Interviewer: The target is the HTH gntR-type domain-containing protein from Actinomycetes.
Target sequence: MDIDIDPDSSTAPFDQLRLQIIEQVRSGQLIAGTKIPTVRALAVEVGLAPNTVAKAYRELGEQGVIETRGKQGTFIASGGDPIRAGAEKAATGYVHELRKLGVSDEEILGFVQSALRGAE
Starting binder: FSLFNSEDAWTKKELLEIAKLVIKYKDEVKNENGFFSIPAEKDLEELAKKYGLSEDIVADEYIWIYFYLLDDKLEELLKEIEKIDD

The predicted pose of the binder on its target:
Amino acid sequence: MDIDIDPDSSTAPFDQLRLQIIEQVRSGQLIAGTKIPTVRALAVEVGLAPNTVAKAYRELGEQGVIETRGKQGTFIASGGDPIRAGAEKAATGYVHELRKLGVSDEEILGFVQSALRGAE
Amino acid sequence: FSLFNSEDAWTKKELLEIAKLVIKYKDEVKNENGFFSIPAEKDLEELAKKYGLSEDIVADEYIWIYFYLLDDKLEELLKEIEKIDD
């Protein structure tokens, strides 16, 4: 794993770590099923505090980029493009929550369209 | 948790023992320089030896469970661990 943390960047070190792992997954440098180091091992390797690495790993797990496989450790998740996986998870969560509120499928689409127009 | 790899999956007993260590040391992480205290590291080493496990792997699981504690989700996690069929 090729990680380069810039201490002078306006981007926090945990975010630099997270984004560089995502980039390597998207580029094919880190393929699905690749084992990644333990939190303590990576912290030593890149010169970060263990809590900083753990925060990055936790967010990568929530985004579906990495997964744990019990005692074997932590691996790059199977399932392709991490942006696509994150987008699918976000969309599924949105639909689920609004259906619980009784929002119709037509309105669910309408709220997304309104949000996109407002974000312009 | 990797529930899809039963041969290398954590057992209920292992997870509960690691969770007990998370609870035991919950008040010792008071600064960003220390994720583990010296007593916690000693207990994790002993637990790893007890089960023939890597210290780094046990420490990683401790960290993952610790984040459930920080998110106020540890009780929920413990309920899921109790569902594991050993």
């Amino acid at each position: 794993m090729d990680i380069d943390i810039d201490p002078d960047s306006s981007t926090a070190p945990f975010d630099q770590l997270r984004l560089q792992i995502i980039e390597q997954v998207r580029s094919g440098q880190l393929i699905a099923g690749t084992k990644i180091p333990t939190v303590r091992a990576l912290a030593v390797e890149v010169g970060l505090a263990p809590n900083t690495v753990a925060k990055a790993y936790r967010e990568l797990g929530e985004q579906g980029v990495i997964e744990t496989r019990g005692k074997q450790g932590t691996f790059i998740a199977s399932g392709g493009d991490p942006i696509r996986a994150g987008a699918e998870k976000a969309a599924t969560g949105y639909v689920h929550e609004l259906r619980k509120l009784g929002v119709s499928d037509e309105e669910i689409l309408g709220f997304v369209q309104s949000a996109l127009r407002g974000a312009e | 948790f990797s529930l899809f790899n039963s041969e290398d999956a954590w057992t209920k007993k292992e997870l509960l023992e690691i969770a007990k260590l998370v609870i035991k040391y919950k008040d010792e992480v008071k600064n960003e320089n220390g994720f583990f205290s010296i007593p916690a590291e000693k207990d994790l080493e002993e637990l790893a030896k007890k089960y023939g496990l890597s210290e780094d792997i046990v420490a990683d699981e401790y960290i993952w469970i610790y984040f459930y504690l920080l998110d106020d989700k540890l009780e929920e996690l413990l309920k899921e661990i109790e569902k594991i069929d050993d």
The structures, contacts and binding outcomes discussed here are all computed from models of the two proteins together; none is a measurement. Trial 1 is E14F/F36Y. What do those residues do beforehand?

Designer: Glu14, in the binder's helix 1, forms a salt bridge with the target's Lys71. Phe36, in a loop, packs against the target's Arg40. The pair is predicted to diminish binding, so the parent stays as it was. Phe14 finds no steady partner on the target, and Tyr36 only grazes Asn51. Binder residues Ile57 and Trp64 also lose their packing on Lys71 and Arg58. One likely factor is that phenylalanine has no charge to offer a lysine.

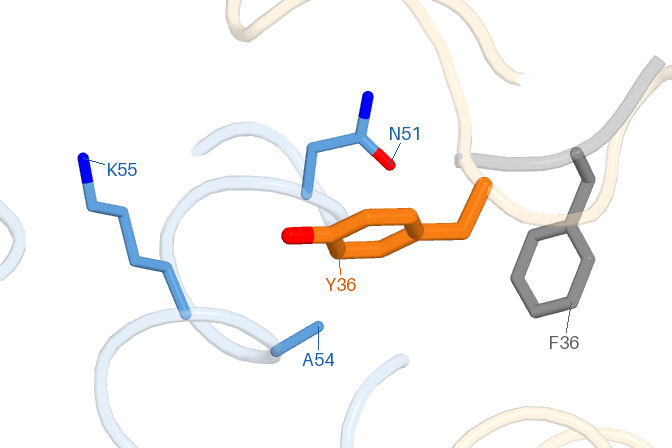
F36Y, with the old side chain in gray, the new one in orange, and the target's Asn51, Ala54 and Lys55 in blue. In every panel, a dashed line is a polar contact in that particular model; the text goes by what most predictions agree on, which may be fewer bonds.

Interviewer: Trial 2 is N5S/A9G, in the loop before helix 1.

Designer: Asn5 has no steady contact with the target, and Ala9 lightly touches its Gly70 and Lys71. Predicted affinity holds about level, and the parent is kept. Ser5 is as idle as Asn5 was, while Gly9 still brushes Lys71. The binder's Phe36 picks up packing on the target's Pro50. Little contact was at stake at either position, which probably explains the flat result.

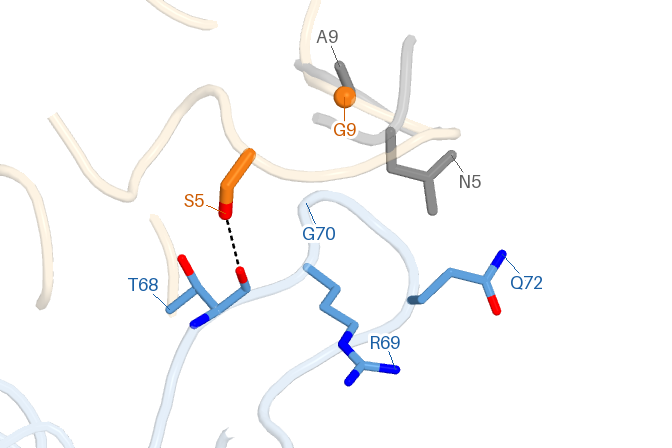
A9G and N5S, with the target's Thr68, Arg69, Gly70 and Gln72.

Interviewer: Trial 3 is E32D/A59E.

Designer: Glu32, in a loop, makes light contact with the target's Ala49 and Asn51. Ala59, in helix 3, packs on Arg40. Predicted affinity falls sharply, and neither mutation is kept. The model no longer places this binder with confidence, so there are no new contacts to interpret. Glu59 is much bulkier than alanine, and crowding against the target is a possible cause, though E32D could share the blame.

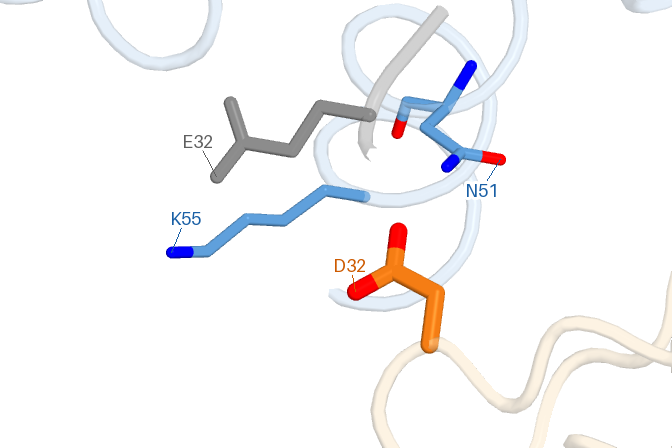
E32D, laid onto the parent's pose, with the target's Asn51 and Lys55.

Interviewer: Trial 4 is E32Y/I57W, so position 32 changes again, this time with a helix 3 residue.

Designer: Glu32 has the same light contacts as before, and Ile57 packs on the target's Lys71. The modelled interaction gets weaker, and the parent stands. Tyr32 just touches Asn51. Trp57 leaves Lys71 and packs on Lys35, Thr38 and Gly73, while the binder's Trp64 loses Arg58. Tryptophan is much larger than isoleucine, so it may not fit the space Ile57 fills.

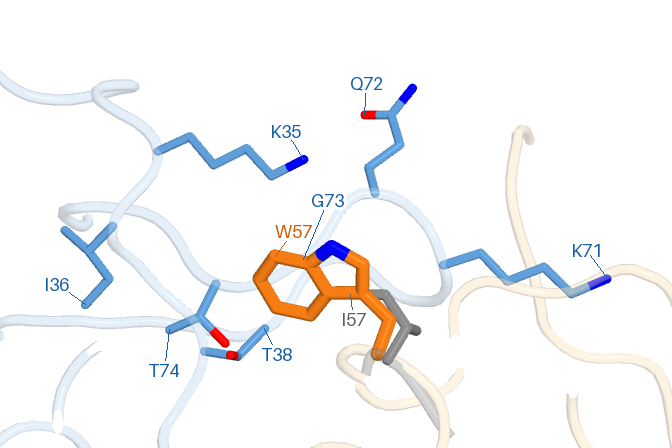
I57W, with the target's Lys35, Ile36, Thr38, Lys71, Gln72, Gly73 and Thr74.

Interviewer: Trial 5 is F1S/W10F.

Designer: Phe1, at the start of the chain, has no steady target contact. Trp10, in the loop before helix 1, packs on the target's Gly70 and Lys71. Together they are predicted to strengthen binding, and both go into the new parent. Phe10 packs on the same two residues with a smaller ring. Elsewhere, the backbone of the binder's Phe35 gains a hydrogen bond to Asn51, and Phe36 packs on Pro50. Perhaps a smaller aromatic is enough at position 10, but the trial can't separate it from F1S.

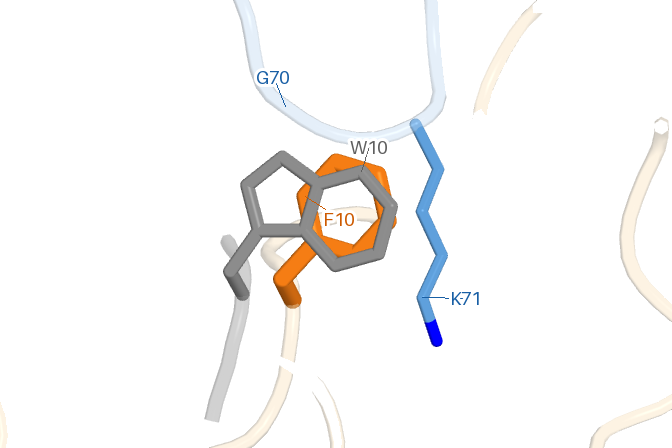
W10F, with the target's Gly70 and Lys71.

Interviewer: Trial 6 is E14K/W64Y, made on that new parent.

Designer: Glu14 still has its salt bridge with the target's Lys71. Trp64, in helix 3, packs on Tyr57, Ile66 and Thr68. The double mutation is predicted to weaken binding severely, and it is dropped. Lys14 now sits near Lys71, positive beside positive. Tyr64 keeps Thr68 and gains a hydrogen bond to Thr74, but loses Tyr57 and Ile66. The charge reversal at position 14 is a plausible cause, with the smaller ring at 64 as another candidate.

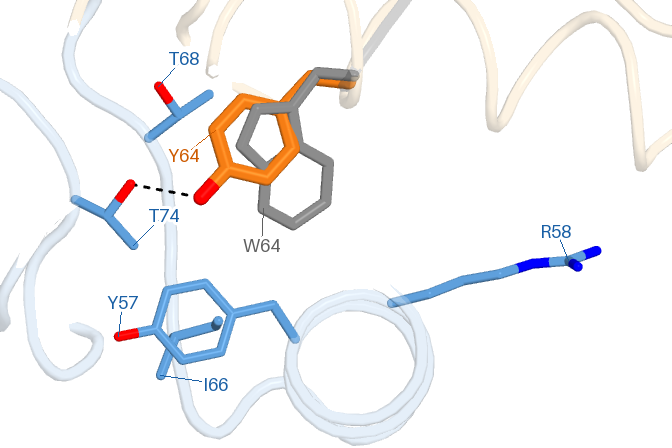
W64Y, with the target's Tyr57, Arg58, Ile66, Thr68 and Thr74.

Interviewer: Trial 7 is D8G/E14Y.

Designer: Asp8, in the loop, shares a backbone-to-backbone hydrogen bond with the target's Lys71 and packs on Lys71 and Gln72. Glu14 holds its salt bridge to Lys71. Predicted affinity drops heavily, and the parent is unchanged. No trustworthy pose remains, so the fate of these contacts is unknown. Tyrosine, like phenylalanine in trial 1, can't replace glutamate's negative charge, which may be part of the problem.

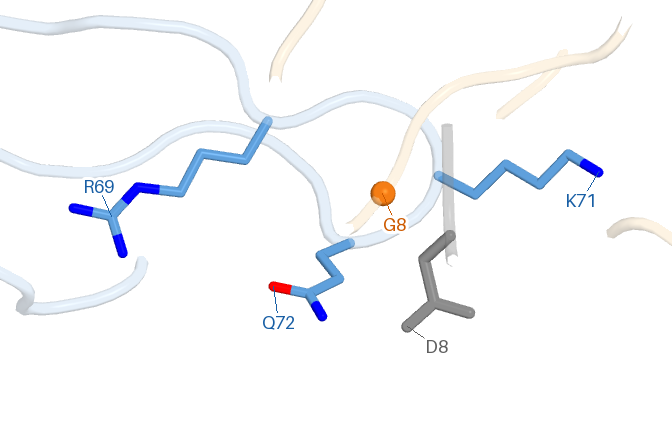
D8G, laid onto the parent's pose, with the target's Arg69, Lys71 and Gln72.

Interviewer: Trial 8 is D60R/W64F, both in helix 3.

Designer: Asp60 packs on the target's Thr38 and Val39, and its side chain hydrogen-bonds to the backbone of Val39. Trp64 packs on Tyr57, Ile66 and Thr68. The pair is predicted to diminish binding by a wide margin, and it is not carried forward. Again the binder has no reliable placement. Arginine is longer than aspartate and opposite in charge, so it probably can't stand in for Asp60, but W64F may also contribute.

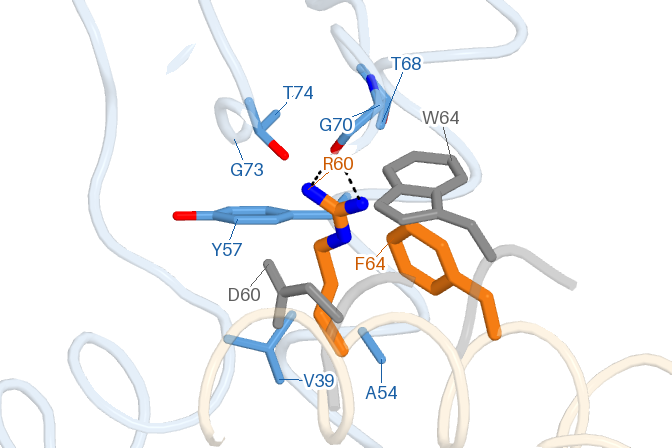
D60R and W64F, with the target's Val39, Ala54, Tyr57, Thr68, Gly70, Gly73 and Thr74.

Interviewer: Trial 9 is D8A/F35P, both in loops.

Designer: Asp8 has the contacts described in trial 7. Phe35 packs on the target's Asn51 and Ala54, and its backbone hydrogen-bonds to Asn51. The modelled interaction gets stronger, and both mutations join the parent. Ala8 keeps the backbone pairing with Lys71 and the packing on Gln72. Pro35 keeps only Ala54, but the neighboring Phe36 now packs on Asn51 and supplies a backbone hydrogen bond to it. It seems the Asp8 side chain is dispensable, since the backbone contact survives without it.

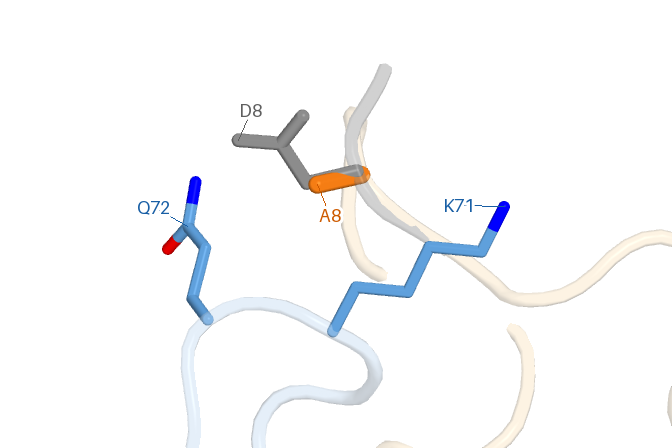
D8A, with the target's Lys71 and Gln72.

Interviewer: Trial 10 is S6I/D86N, one near each end of the chain.

Designer: Neither Ser6 nor Asp86 has a steady contact with the target. Even so, predicted affinity falls a long way, and the parent remains. The model loses confidence in where the binder sits. The contacts offer no explanation, and the trial doesn't show which mutation matters.

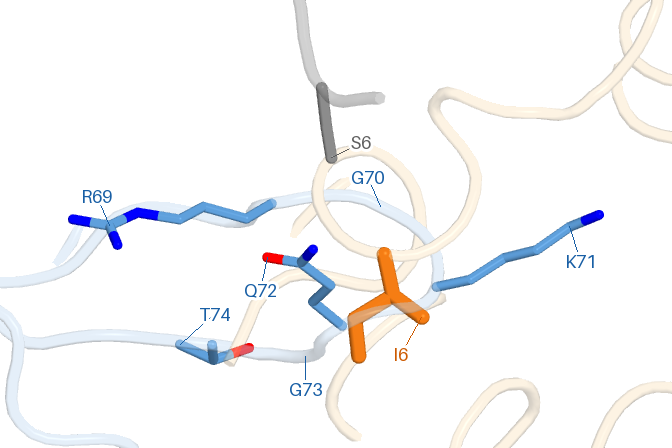
S6I, laid onto the parent's pose, with the target's Arg69, Gly70, Lys71, Gln72, Gly73 and Thr74.

Interviewer: Trial 11 is N5S/A9G once more, now on the updated parent.

Designer: Asn5 is still idle, and Ala9 lightly touches the target's Lys71. The predicted binding is essentially unchanged, so the parent is too. Ser5 makes no steady contact. Gly9 gains a backbone hydrogen bond to Lys71, yet that brings no visible benefit, and the contacts don't say why.

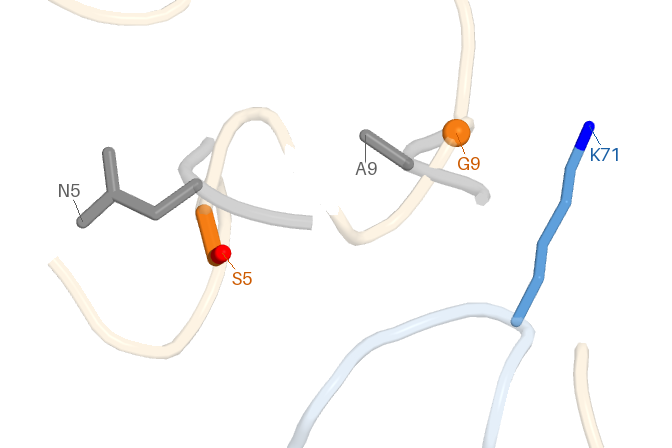
A9G and N5S, with the target's Lys71.

Interviewer: Trial 12 is N5S/E45D.

Designer: Asn5 is as before, and Glu45, in helix 2, has no steady target contact. This pair is predicted to boost binding, and both mutations are carried forward. Ser5 remains idle. Asp45 forms a salt bridge with the target's Arg40, and the binder's Glu41 gains one as well. Glu55 trades its salt bridge with Arg40 for a backbone hydrogen bond. Opposite charges meeting at Arg40 probably help. N5S was neutral alongside A9G, which points toward E45D without proving it.

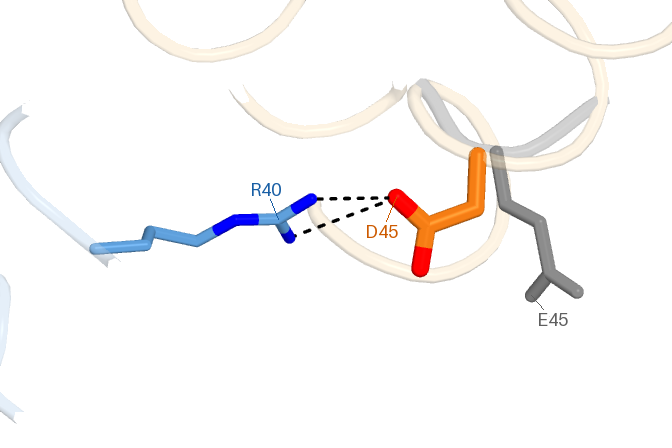
E45D, with the target's Arg40.

Interviewer: Trial 13 is E55A/W64Y, both in helix 3.

Designer: Glu55 gives a backbone hydrogen bond to the target's Arg40, and Trp64 now packs on Ile66 and Thr68. The double mutation is predicted to weaken binding greatly, and the parent holds. No confident placement is left to compare. E55A removes a negative charge near Arg40, which may hurt, but W64Y is an equally open suspect.

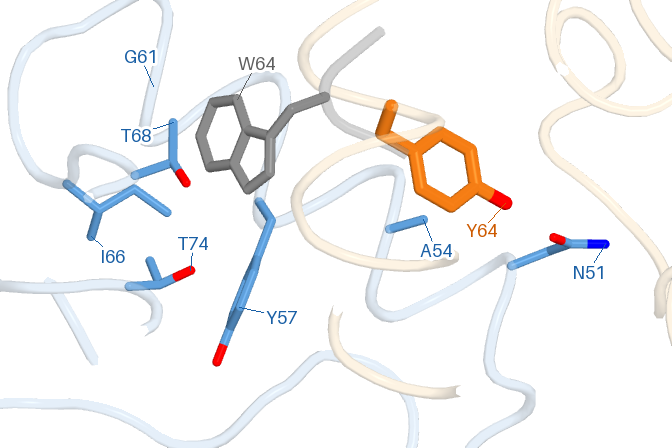
W64Y, laid onto the parent's pose, with the target's Asn51, Ala54, Tyr57, Gly61, Ile66, Thr68 and Thr74.

Interviewer: Trial 14 is G34L/W64Y.

Designer: Gly34, in a loop, grazes the target's Asn51, and Trp64 packs on Ile66 and Thr68. Predicted affinity falls, and neither mutation is adopted. Leu34 packs on Asn51, but the neighboring Asn33 loses its backbone hydrogen bond there. Tyr64 keeps Thr68 and hydrogen-bonds to Thr74, giving up Ile66. The binder's Phe67 also loses Tyr57. Tyrosine's smaller surface may cost more than its new hydrogen bond returns.

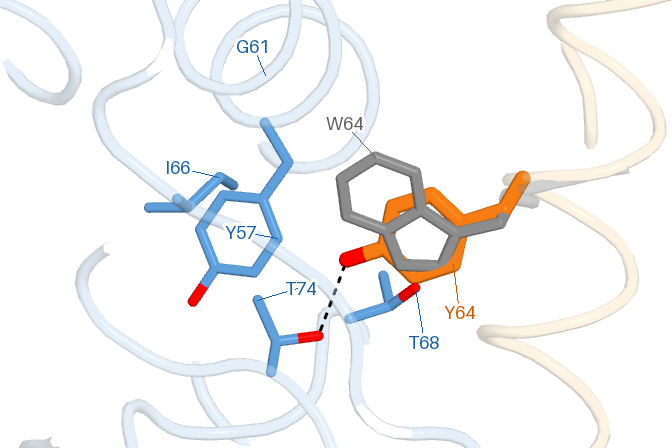
W64Y, with the target's Tyr57, Gly61, Ile66, Thr68 and Thr74.

Interviewer: Trial 15 is I57R/F67V, again in helix 3.

Designer: Ile57 packs on the target's Lys71, and Phe67 packs on Tyr57 and Arg58. The modelled interaction becomes far weaker, and the parent stays. Arg57 packs on Thr38 and Gly73 instead of Lys71, while Val67 keeps Arg58 but loses Tyr57. The backbone hydrogen bonds from the binder's Asn33 to Asn51 and from Glu55 to Arg40 vanish too. A positive arginine is an unlikely neighbor for Lys71, which may explain part of the loss.

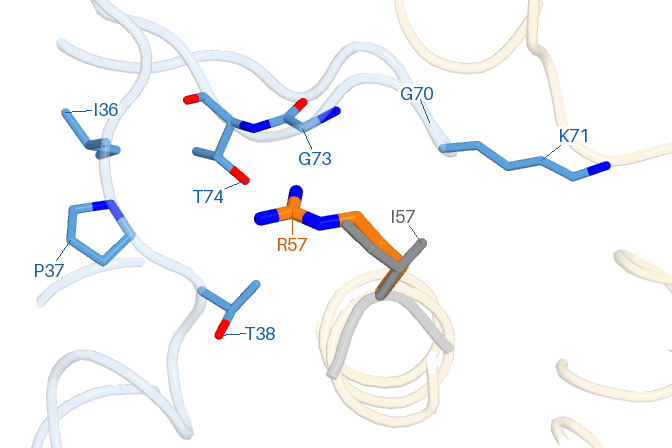
I57R, with the target's Ile36, Pro37, Thr38, Gly70, Lys71, Gly73 and Thr74.

Interviewer: Trial 16 is F36W/A59D.

Designer: Phe36 packs on the target's Arg40, Pro50 and Asn51, with a backbone hydrogen bond to Asn51. Ala59 packs on Arg40. The pair is predicted to diminish binding strongly, and it is set aside. Trp36 keeps the packing and adds Val39, but loses the backbone hydrogen bond. Asp59 gains a salt bridge with Arg40, yet the binder's Asp56 loses its own, and Glu55 and Asp60 lose contacts too. The new charge pair seems to replace existing contacts rather than add to them.

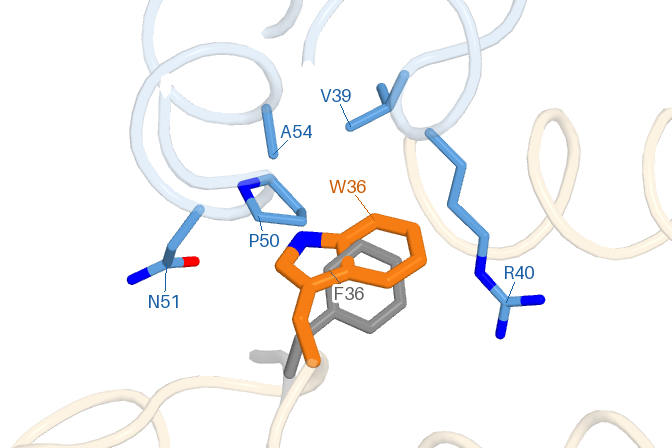
F36W, with the target's Val39, Arg40, Pro50, Asn51 and Ala54.

Interviewer: Trial 17 is N33K/A59P.

Designer: Asn33, in a loop, gives a backbone hydrogen bond to the target's Asn51, and Ala59 packs on Arg40. Binding is predicted to weaken, and the parent is retained. Lys33 keeps the backbone bond and Pro59 still packs on Arg40, but Phe36 loses its packing there and Asp56 its salt bridge. Proline fits poorly within a helix, so A59P may disturb its surroundings.

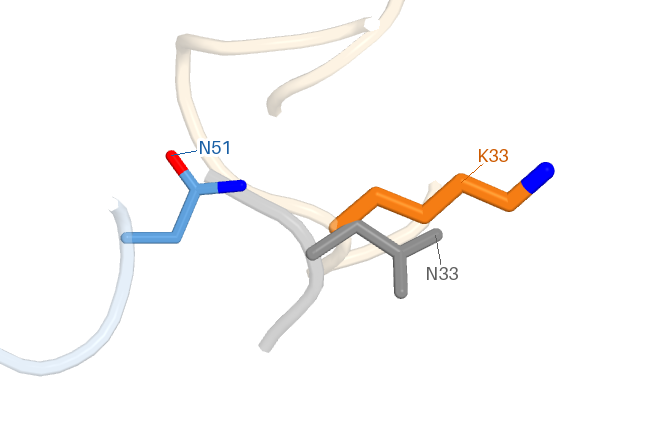
N33K, with the target's Asn51.

Interviewer: Which design stands at the end?

Designer: The parent from trial 12, which carries F1S, N5S, D8A, W10F, F35P and E45D. Its predicted affinity is far above that of the starting binder.
Final binder: SSLFSSEAAFTKKELLEIAKLVIKYKDEVKNENGPFSIPAEKDLDELAKKYGLSEDIVADEYIWIYFYLLDDKLEELLKEIEKIDD

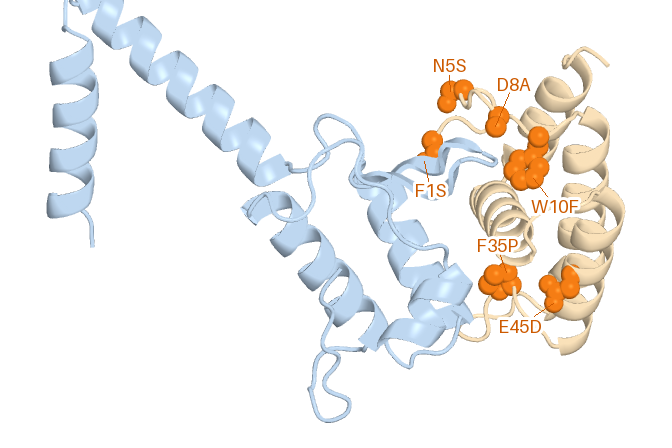
The whole final complex, with the target in pale blue, the binder in pale orange, and the side chains that differ from the start as orange spheres.

Interviewer: So what does this target want from a binder?

Designer: The predictions favor a helix 3 that presents a broad aromatic at Trp64, over the target's Ile66 and Thr68. Tyrosine or phenylalanine there lost in all four trials, though always with a partner mutation. Nearby, they favor keeping aromatic Phe67 against Tyr57 and Arg58, greasy, mid-sized Ile57 on Lys71, and small Ala59 beside Arg40. Glutamate, aspartate and proline all lost at position 59, again in company.

Charge matters as well. The target's Arg40 suits acidic neighbors such as Glu41, Asp45 and Asp56, but trial 16 warns that another acid in the wrong place may disrupt them. Glu14 should stay negative opposite Lys71, since phenylalanine, tyrosine and lysine all appeared in losing pairs. Asp60 looks worth keeping for its hydrogen bond to the backbone of Val39.

In the loops, Ala8 and Phe10 suffice beside Gln72, Gly70 and Lys71, and Phe36 serves better than tyrosine or tryptophan did in their pairs. What to avoid is positive charge facing Lys71, bulk at position 59, and the assumption that residues without contacts, such as Ser6 and Asp86, are free to change.